A nanobody against an SRPBCC domain protein from Roseibium

The starting design was a 115-residue nanobody set against an SRPBCC domain-containing protein from Roseibium sp. All structures and binding changes described here were computed, and none was checked by measurement. Numbering is sequential along each chain and follows no antibody scheme.

Target: MTLEKSVSIAVTSNAVFNALTSPQEIVKHFPFEAVTSDCREDGEITFQGAVNGVPFTDYGRITRFEPGKAFAYRYWSTNHGTERRPENELEVRYEIVAGQDQTHLKVVQDRISSPDYFDMMNTAWDHLLGALKQNLESRS

Starting nanobody: EVQLVESGGGLVQTGDSLRLSCAASGSIANFAIMAWFRQAPGKQRELVARVSNDDDIGYADFAKVRFTISRDTAKQTVYLQMSSLRPEDTAVYYCAVFLGFSIYWGQGTQVTVSS

Predicted structure:
Amino acid sequence: MTLEKSVSIAVTSNAVFNALTSPQEIVKHFPFEAVTSDCREDGEITFQGAVNGVPFTDYGRITRFEPGKAFAYRYWSTNHGTERRPENELEVRYEIVAGQDQTHLKVVQDRISSPDYFDMMNTAWDHLLGALKQNLESRS
Amino acid sequence: EVQLVESGGGLVQTGDSLRLSCAASGSIANFAIMAWFRQAPGKQRELVARVSNDDDIGYADFAKVRFTISRDTAKQTVYLQMSSLRPEDTAVYYCAVFLGFSIYWGQGTQVTVSS
Repeated sequence: MTLEKSVSIAVTSNAVFNALTSPQEIVKHFPFEAVTSDCREDGEITFQGAVNGVPFTDYGRITRFEPGKAFAYRYWSTNHGTERRPENELEVRYEIVAGQDQTHLKVVQDRISSPDYFDMMNTAWDHLLGALKQNLESRS
Repeated sequence: EVQLVESGGGLVQTGDSLRLSCAASGSIANFAIMAWFRQAPGKQRELVARVSNDDDIGYADFAKVRFTISRDTAKQTVYLQMSSLRPEDTAVYYCAVFLGFSIYWGQGTQVTVSS
């Protein structure tokens, strides 16, 4: 199953791209404790965090890395309750288009395996993108 | 770090009621959906109930009549009121929070229903 969401953010396209791709920026906007990234197509990206002190890792492979324009990866998490296999991986794709006074961000999440997960993720993306917009716009 | 603290589980008799609680805290800045899942021995984890910030509620078919989910947004807490409990409700009950691309799971609370 595939979902799509869009938001307009009153910052530059490079600021949006950095917020999604830079390890130092990602930890400011998302509940991860550490991020490592090759910052290139076909490179690796990992996200580390903890729930109730129990560590987890998201293992990703970057499938698109176009500064200011696009970022995508396939990933699997130790916290998903599945075996680490290609059929259990999820995919996130970001598309960024610079406008006159704002940047348009589209997110596509693919490979969602159940209607219940799709419904919950669909709503959660709205709130995550709204918070990202607010955080980035408040820096100026 | 995300914290999801479940409580309220225990050993009860068939027909009893229990109220589960899950308090969320830490770096969960923008979650919109809190949910309860359960996992019985030898089975996959399954949705029980979910609630959004706008009180949009969903239930699994087995839970529709006997279970009630609610959310206290000010406390970042979700509740599951379980009534008319049956032995088949025996499971570990997990709190979950959905944050866009990711799901965060608590450690679970055991509910055991004896005949």

The nanobody's CDR3 reached in among the target's hydrophobic side chains. Its Phe101 lay against target Phe30, Phe32, Val92 and Trp125, and its Tyr104 against target Pro31, Val51 and Phe56. Binder Ala32, Ile33, Phe37, Leu47, Arg50 and Phe98 covered the helical stretch of the target from Asp116 to His127, while the binder's N-terminus made backbone hydrogen bonds along target residues 50 to 53.

The first step, Arg50Tyr in CDR2, lowered predicted affinity. The arginine had formed a salt bridge with target Asp119 and rested on target Met120, and tyrosine kept only the methionine contact. Binder Ile103 and Tyr104 each lost a packing partner too, so the cost may have come from fitting a rigid ring here as well as from losing the charge.

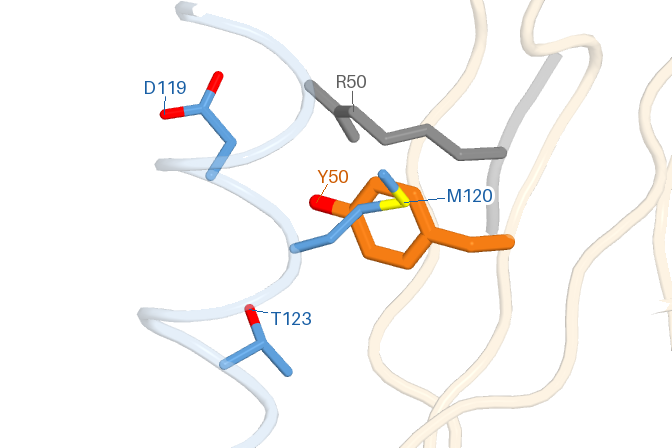
Arg50Tyr beside target Asp119, Met120 and Thr123, with the old side chain in gray, the new one in orange and target residues in blue. Dashes in these pictures mark polar contacts in a single prediction; the text follows the consensus of the predictions, so the two can differ.

With Leu99Gln + Gly100Gln + Tyr104Phe, all in CDR3, predicted affinity was far lower. Leu99 had leaned on target Pro31, and Gly100 had sat just within reach of target Ala124, Trp125 and Leu128. The variant could not be placed reliably. Two polar side chains may have suited these greasy surroundings poorly, but the three changes cannot be separated.

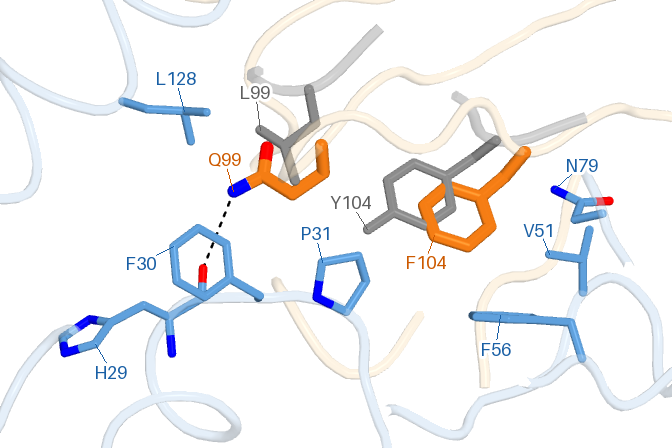
Tyr104Phe and Leu99Gln near target Pro31, Val51, Phe56 and Leu128.

Asp54Tyr + Ile103Val raised predicted affinity and became the best design so far. In CDR2, Asp54 had no lasting partner, whereas tyrosine reached target His127, a plausible ring-on-ring contact. The smaller valine in CDR3 stayed on target Tyr117 but gave up target Met121 and a backbone hydrogen bond to target Asn79. Binder residues 101, 102 and 104 found new hydrogen bonds, so either change could have been responsible.

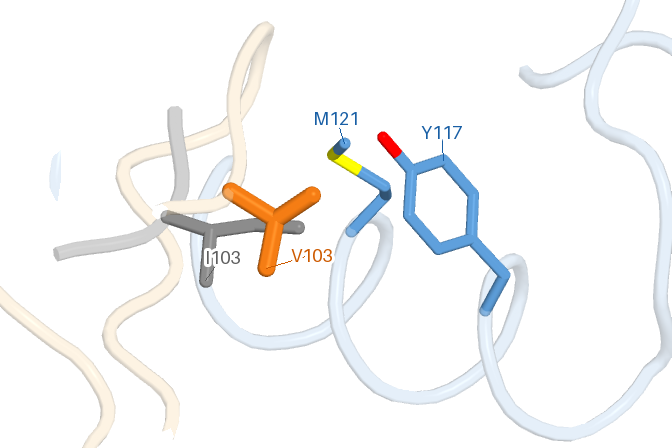
Ile103Val with target Tyr117 and Met121.

Next came Ala32Leu + Gly100Tyr, for which predicted affinity was much lower. In CDR1, Ala32 had no consistent contact by then, while the Gly100 backbone was hydrogen bonded to target Trp125. No dependable pose emerged. A backbone lying that close to the target probably left little room for a ring, though the leucine may have contributed.

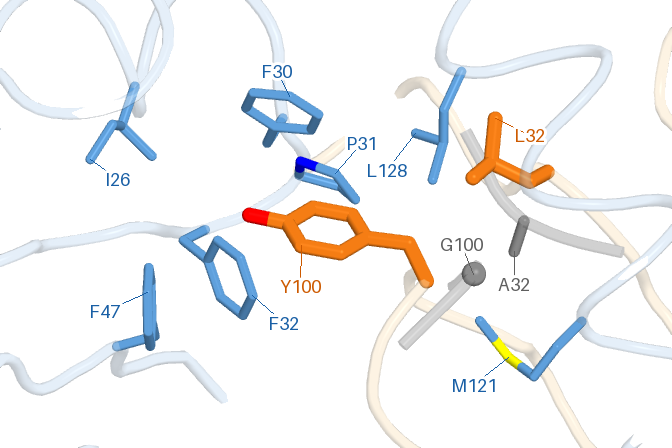
Gly100Tyr and Ala32Leu, with target residues including Phe30, Pro31, Phe32 and Leu128.

Phe98Tyr alone made predicted affinity far lower. This CDR3 phenylalanine had nestled against target Tyr117, Met120 and Met121, and the tyrosine variant had no credible placement. Since only a hydroxyl was added, the likely reading is a closely fitted, nonpolar site with neither space nor a partner for it.

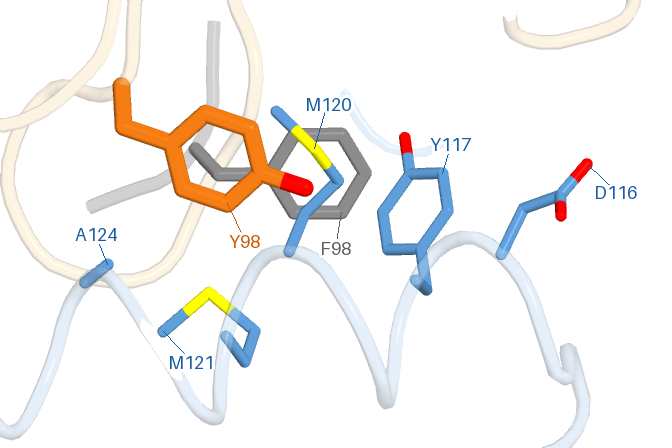
Phe98Tyr among target Tyr117, Met120, Met121 and Ala124.

Predicted affinity was also much lower for Leu99Glu + Phe101Leu. Glutamate still touched target Pro31, but put a charge against a nonpolar ring. Leucine at 101 kept target Phe30, Phe32 and Trp125 while losing the packing on target Tyr75 and Val92, as if it fell short of that part of the pocket. The nanobody shifted, and the side chains of its Ser102 and Tyr104 lost their hydrogen bonds.

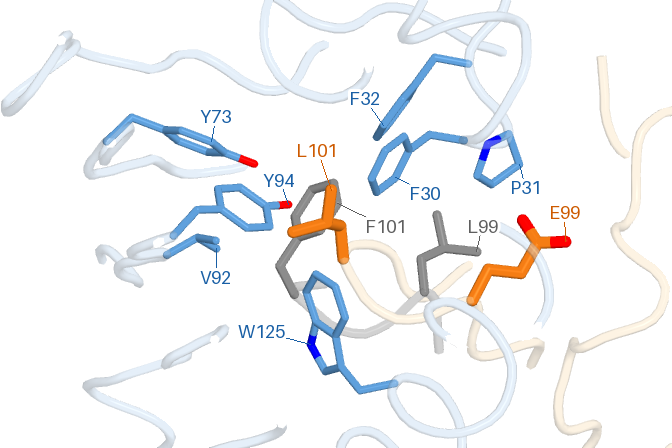
Phe101Leu and Leu99Glu near target Phe30, Pro31, Phe32, Val92 and Trp125.

The single change Phe101Arg gave higher predicted affinity and was carried forward. Arginine left target Phe30 and Phe32 but still packed on target Tyr75, Val92 and Trp125, and it added a salt bridge to target Asp58 and a hydrogen bond to target Tyr73. The pocket thus had polar groups as well as aromatic walls, and a long chain with a charged tip could apparently satisfy both. Binder Gly100 also gained a backbone hydrogen bond with target Ala124.

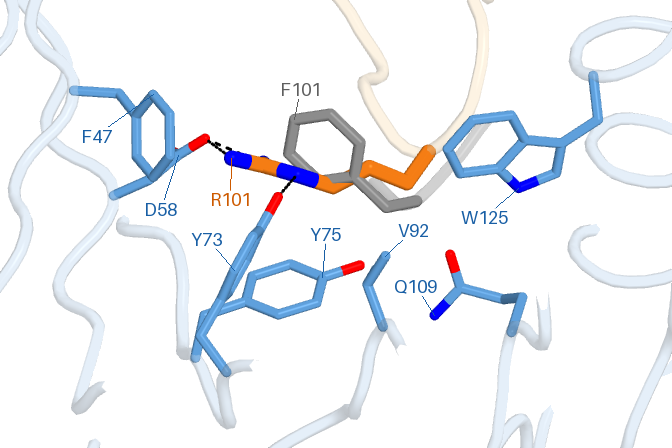
Phe101Arg with target Asp58, Tyr73, Tyr75, Val92 and Trp125.

Ser52Asp + Leu99His + Ser102Ala was kept too, its predicted affinity being higher again. Histidine held the same partners as leucine, target Pro31 and Leu128. Residue 52 in CDR2 only grazed target His127 before and after, with the aspartate also nearing target Thr123, and residue 102 stayed at the edge of target Phe32. Binder Phe98 regained target Met121, but the contacts offer little explanation and single out none of the changes.

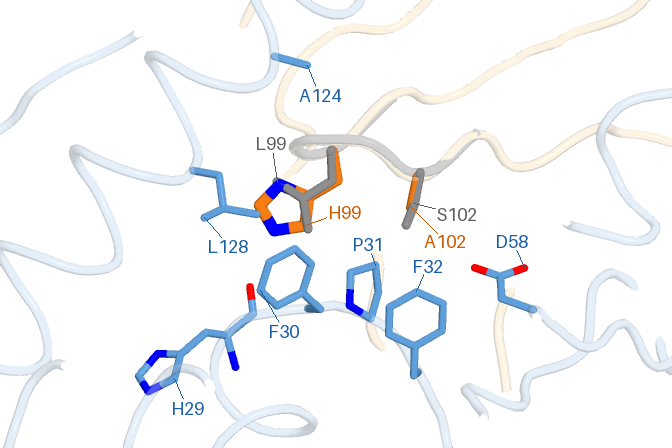
Leu99His and Ser102Ala near target His29, Pro31, Phe32 and Leu128.

Ala35Asp + Tyr54Asp left predicted affinity far lower. Ala35 in CDR1 had sat on target Met120, and Tyr54 on target His127. The complex could no longer be modelled with confidence. Aspartate at 54 had been tolerated in the starting design, which casts more suspicion on a carboxylate pressed against the methionine, though that change was not tried alone.

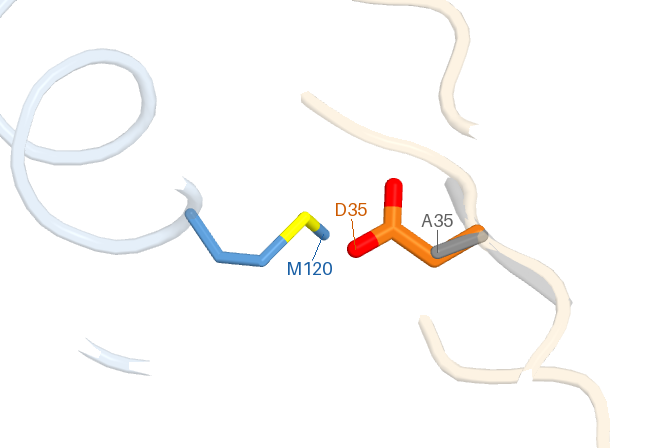
Ala35Asp beside target Met120, with the variant laid onto the earlier design's pose.

For Phe98Leu + Arg101Phe, predicted affinity came out much lower. Leucine only skimmed the helix where Phe98 had packed. Phenylalanine at 101 lost the links to target Asp58 and Tyr73 and settled among target Phe30, Pro31, Phe32, Met121, Trp125 and Leu128. The nanobody moved, giving up N-terminal hydrogen bonds, and a new salt bridge from binder Arg45 to target Asp116 evidently did not compensate.

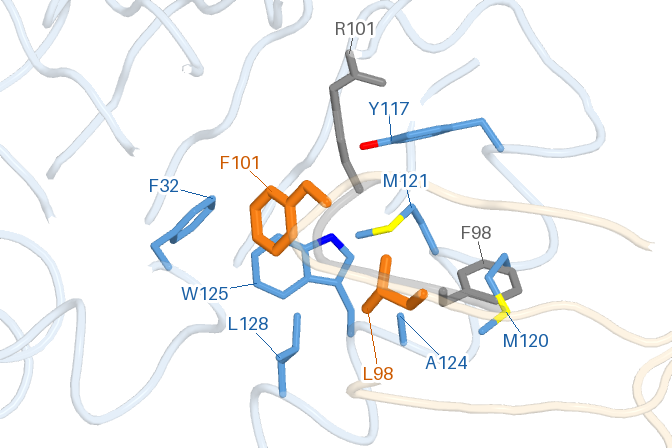
Arg101Phe and Phe98Leu near target Phe32, Met120, Met121 and Trp125, with the old binder laid onto the new pose.

Gly100Tyr, now on its own, produced a far lower predicted affinity. Glycine had made a backbone hydrogen bond with target Ala124. The tyrosine instead lodged against target Phe30, Pro31, Phe32, Met121, Trp125 and Leu128, and binder Phe98 came off target Tyr117. The added packing seems to have been worth less than the close approach that glycine allowed.

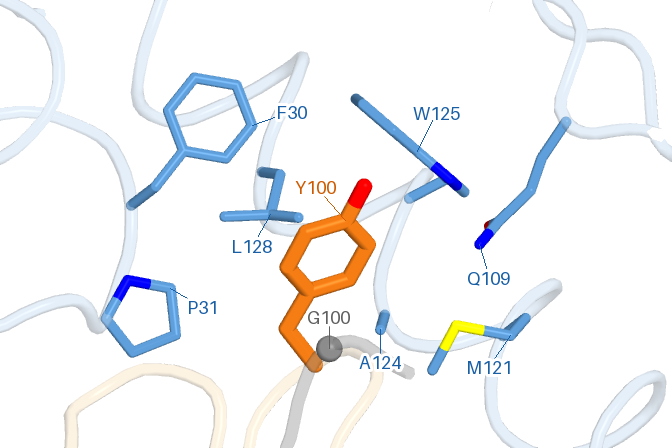
Gly100Tyr among target Phe30, Pro31, Trp125 and Leu128, with the old binder laid onto the new pose.

Predicted affinity was higher with Tyr104Trp, which became the best design so far. Tryptophan kept target Pro31, Val51 and Phe56 and added target Phe32, while giving up the tyrosine's hydrogen bond to the Pro31 backbone. A few contacts elsewhere lapsed, but the broader ring probably covered this hydrophobic patch more completely.

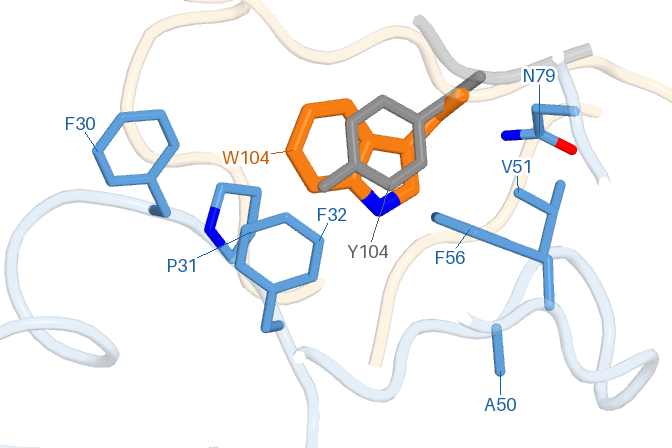
Tyr104Trp against target Pro31, Phe32, Val51 and Phe56.

His99Val sent predicted affinity much lower. By this point the histidine was hydrogen bonded to the backbone of target His29 and packed on target Leu128. Valine lay against target Pro31 and Val51 instead, in a shifted pose where binder Val2 and Leu4 lost their hydrogen bonds to target Asn52. Leucine had served here earlier, so valine's short, branched shape may have mattered along with the missing hydrogen bond.

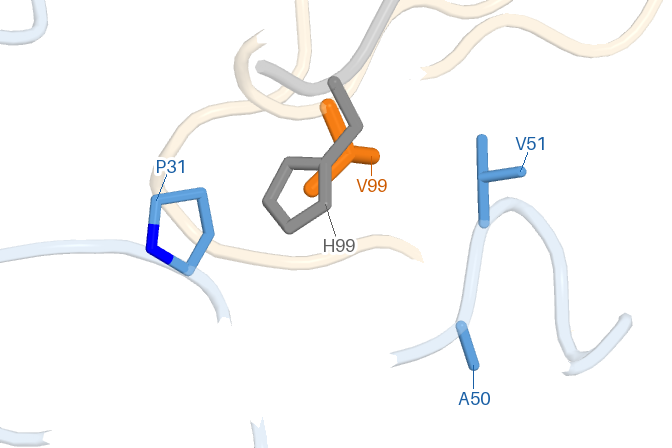
His99Val near target Pro31, Ala50 and Val51, with the old binder laid onto the new pose.

The step Ala35Leu + Phe98Leu + Arg101His likewise gave far lower predicted affinity. Leu35 stayed on target Met120, while Leu98 lost target Tyr117 and lay on target Met120, Met121 and Ala124. Histidine kept the arginine's aromatic neighbours but met target Asp58 with a hydrogen bond in place of the salt bridge. Binder Ile33, Phe37 and Leu47 each lost a helix contact, so a disturbed fit there and weaker charge pairing are both possible causes.

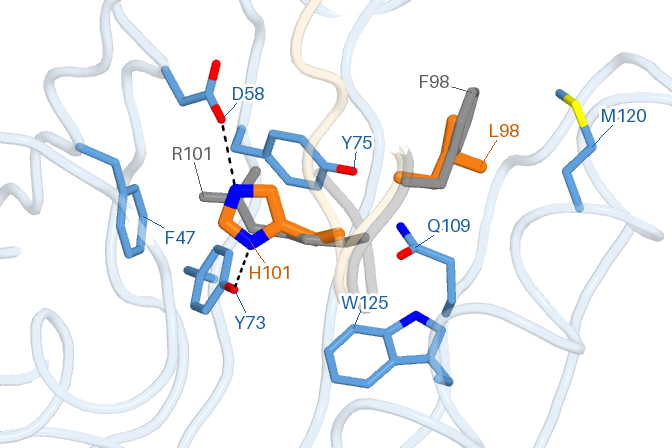
Arg101His and Phe98Leu with target Asp58, Tyr73, Tyr75, Met120 and Trp125.

Ser27Pro in CDR1 left predicted affinity about the same and was not kept. Serine had only brushed target Pro31 and Glu33, and proline packed against Pro31. This seemingly peripheral contact brought no clear benefit.

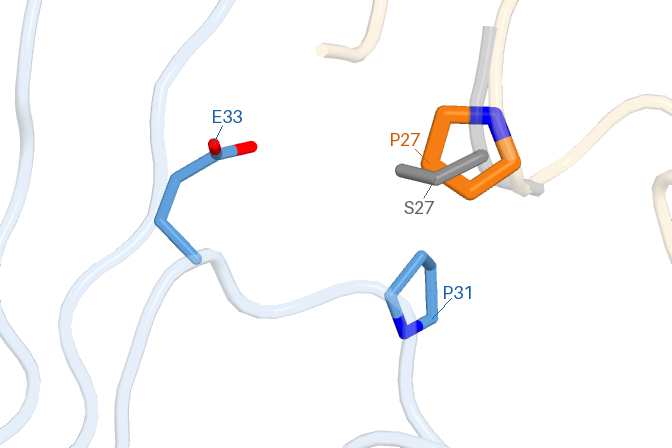
Ser27Pro beside target Pro31 and Glu33.

With Ile33Leu + Arg50Gly, predicted affinity was essentially unchanged, and the best design so far stayed in place. Leucine covered the same target residues as isoleucine: Met120, Thr123 and Ala124. Glycine gave up both the salt bridge to target Asp119 and the packing on Met120, which binder Leu47 now touched. Unless Leu33 hid a loss, the salt bridge was dispensable here, suggesting that the earlier tyrosine at 50 suffered partly from its bulk.

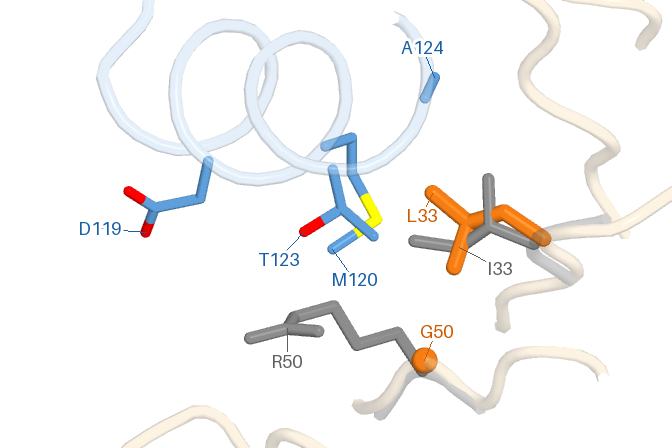
Ile33Leu and Arg50Gly along target Asp119, Met120, Thr123 and Ala124.

Predicted affinity was far lower after Gly100Ser. Serine touched target Phe30, Trp125 and Leu128, but the backbone hydrogen bond with target Ala124 was gone. Binder His99 lost its bond to target His29, and binder Val103 came off target Tyr117. Even a small side chain appeared to unseat the loop, whether through crowding or because its backbone needed a shape that favors glycine.

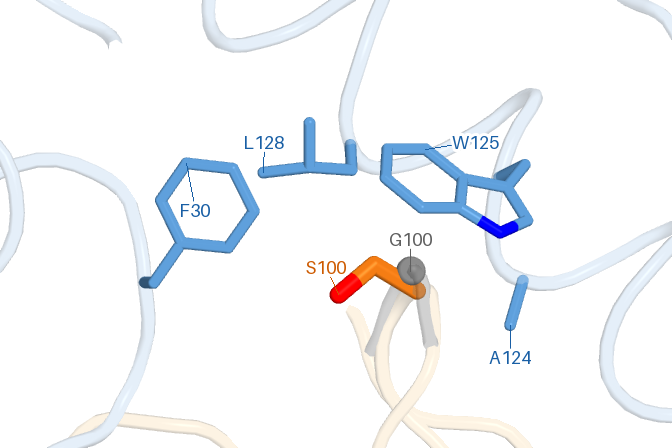
Gly100Ser with target Phe30, Ala124, Trp125 and Leu128.

Ala35Val + Ala102Ser had lower predicted affinity and was set aside. Valine rested on target Met120 as alanine had, and residue 102 remained only loosely near target Phe32. Crowding at the methionine or a hydroxyl beside the phenylalanine might be responsible, but the contacts do not settle it.

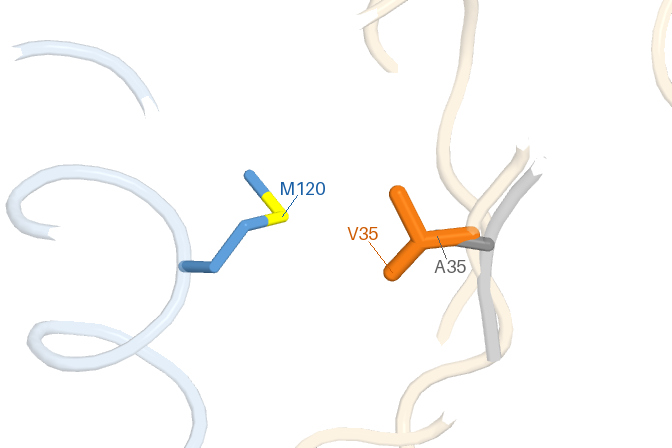
Ala35Val against target Met120.

The best design overall was the one reached with Tyr104Trp, carrying Ser52Asp + Asp54Tyr + Leu99His + Phe101Arg + Ser102Ala + Ile103Val + Tyr104Trp. Its predicted affinity was far higher than that of the start, and its interface was modelled with confidence. In that model, binder Asp52 also formed a hydrogen bond with target His127.

Final nanobody: EVQLVESGGGLVQTGDSLRLSCAASGSIANFAIMAWFRQAPGKQRELVARVDNYDDIGYADFAKVRFTISRDTAKQTVYLQMSSLRPEDTAVYYCAVFHGRAVWWGQGTQVTVSS

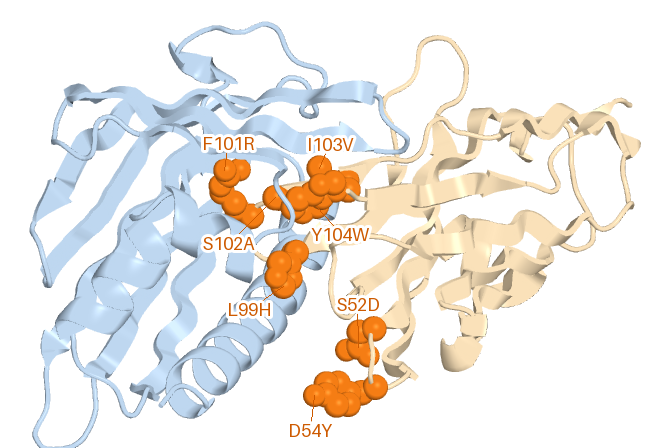
The whole final complex, with the target in pale blue, the binder in pale orange and the side chains that differ from the start as orange spheres.

The predictions favor a binder whose CDR3 carries the interface. They favor phenylalanine at 98 against target Tyr117 and Met120, histidine at 99 reaching the target His29 backbone, and glycine at 100 beside target Ala124. Position 101 did best with arginine, running past aromatic walls to target Asp58 and Tyr73, and position 104 with tryptophan on target Pro31, Phe32, Val51 and Phe56. Around this core, the models support alanine at 35 over target Met120 and Asp52 and Tyr54 at target His127, although those positions were only changed in combination.

The predictions argue against any side chain at binder position 100, a hydroxyl on the ring at 98, valine at 99 and tyrosine at 50, and less directly against charge or bulk at 35. Positions 27 and 33 appeared more forgiving. Extra contacts were not enough in themselves, and the favored designs filled the target's pockets while keeping the CDR3 backbone close to its helix.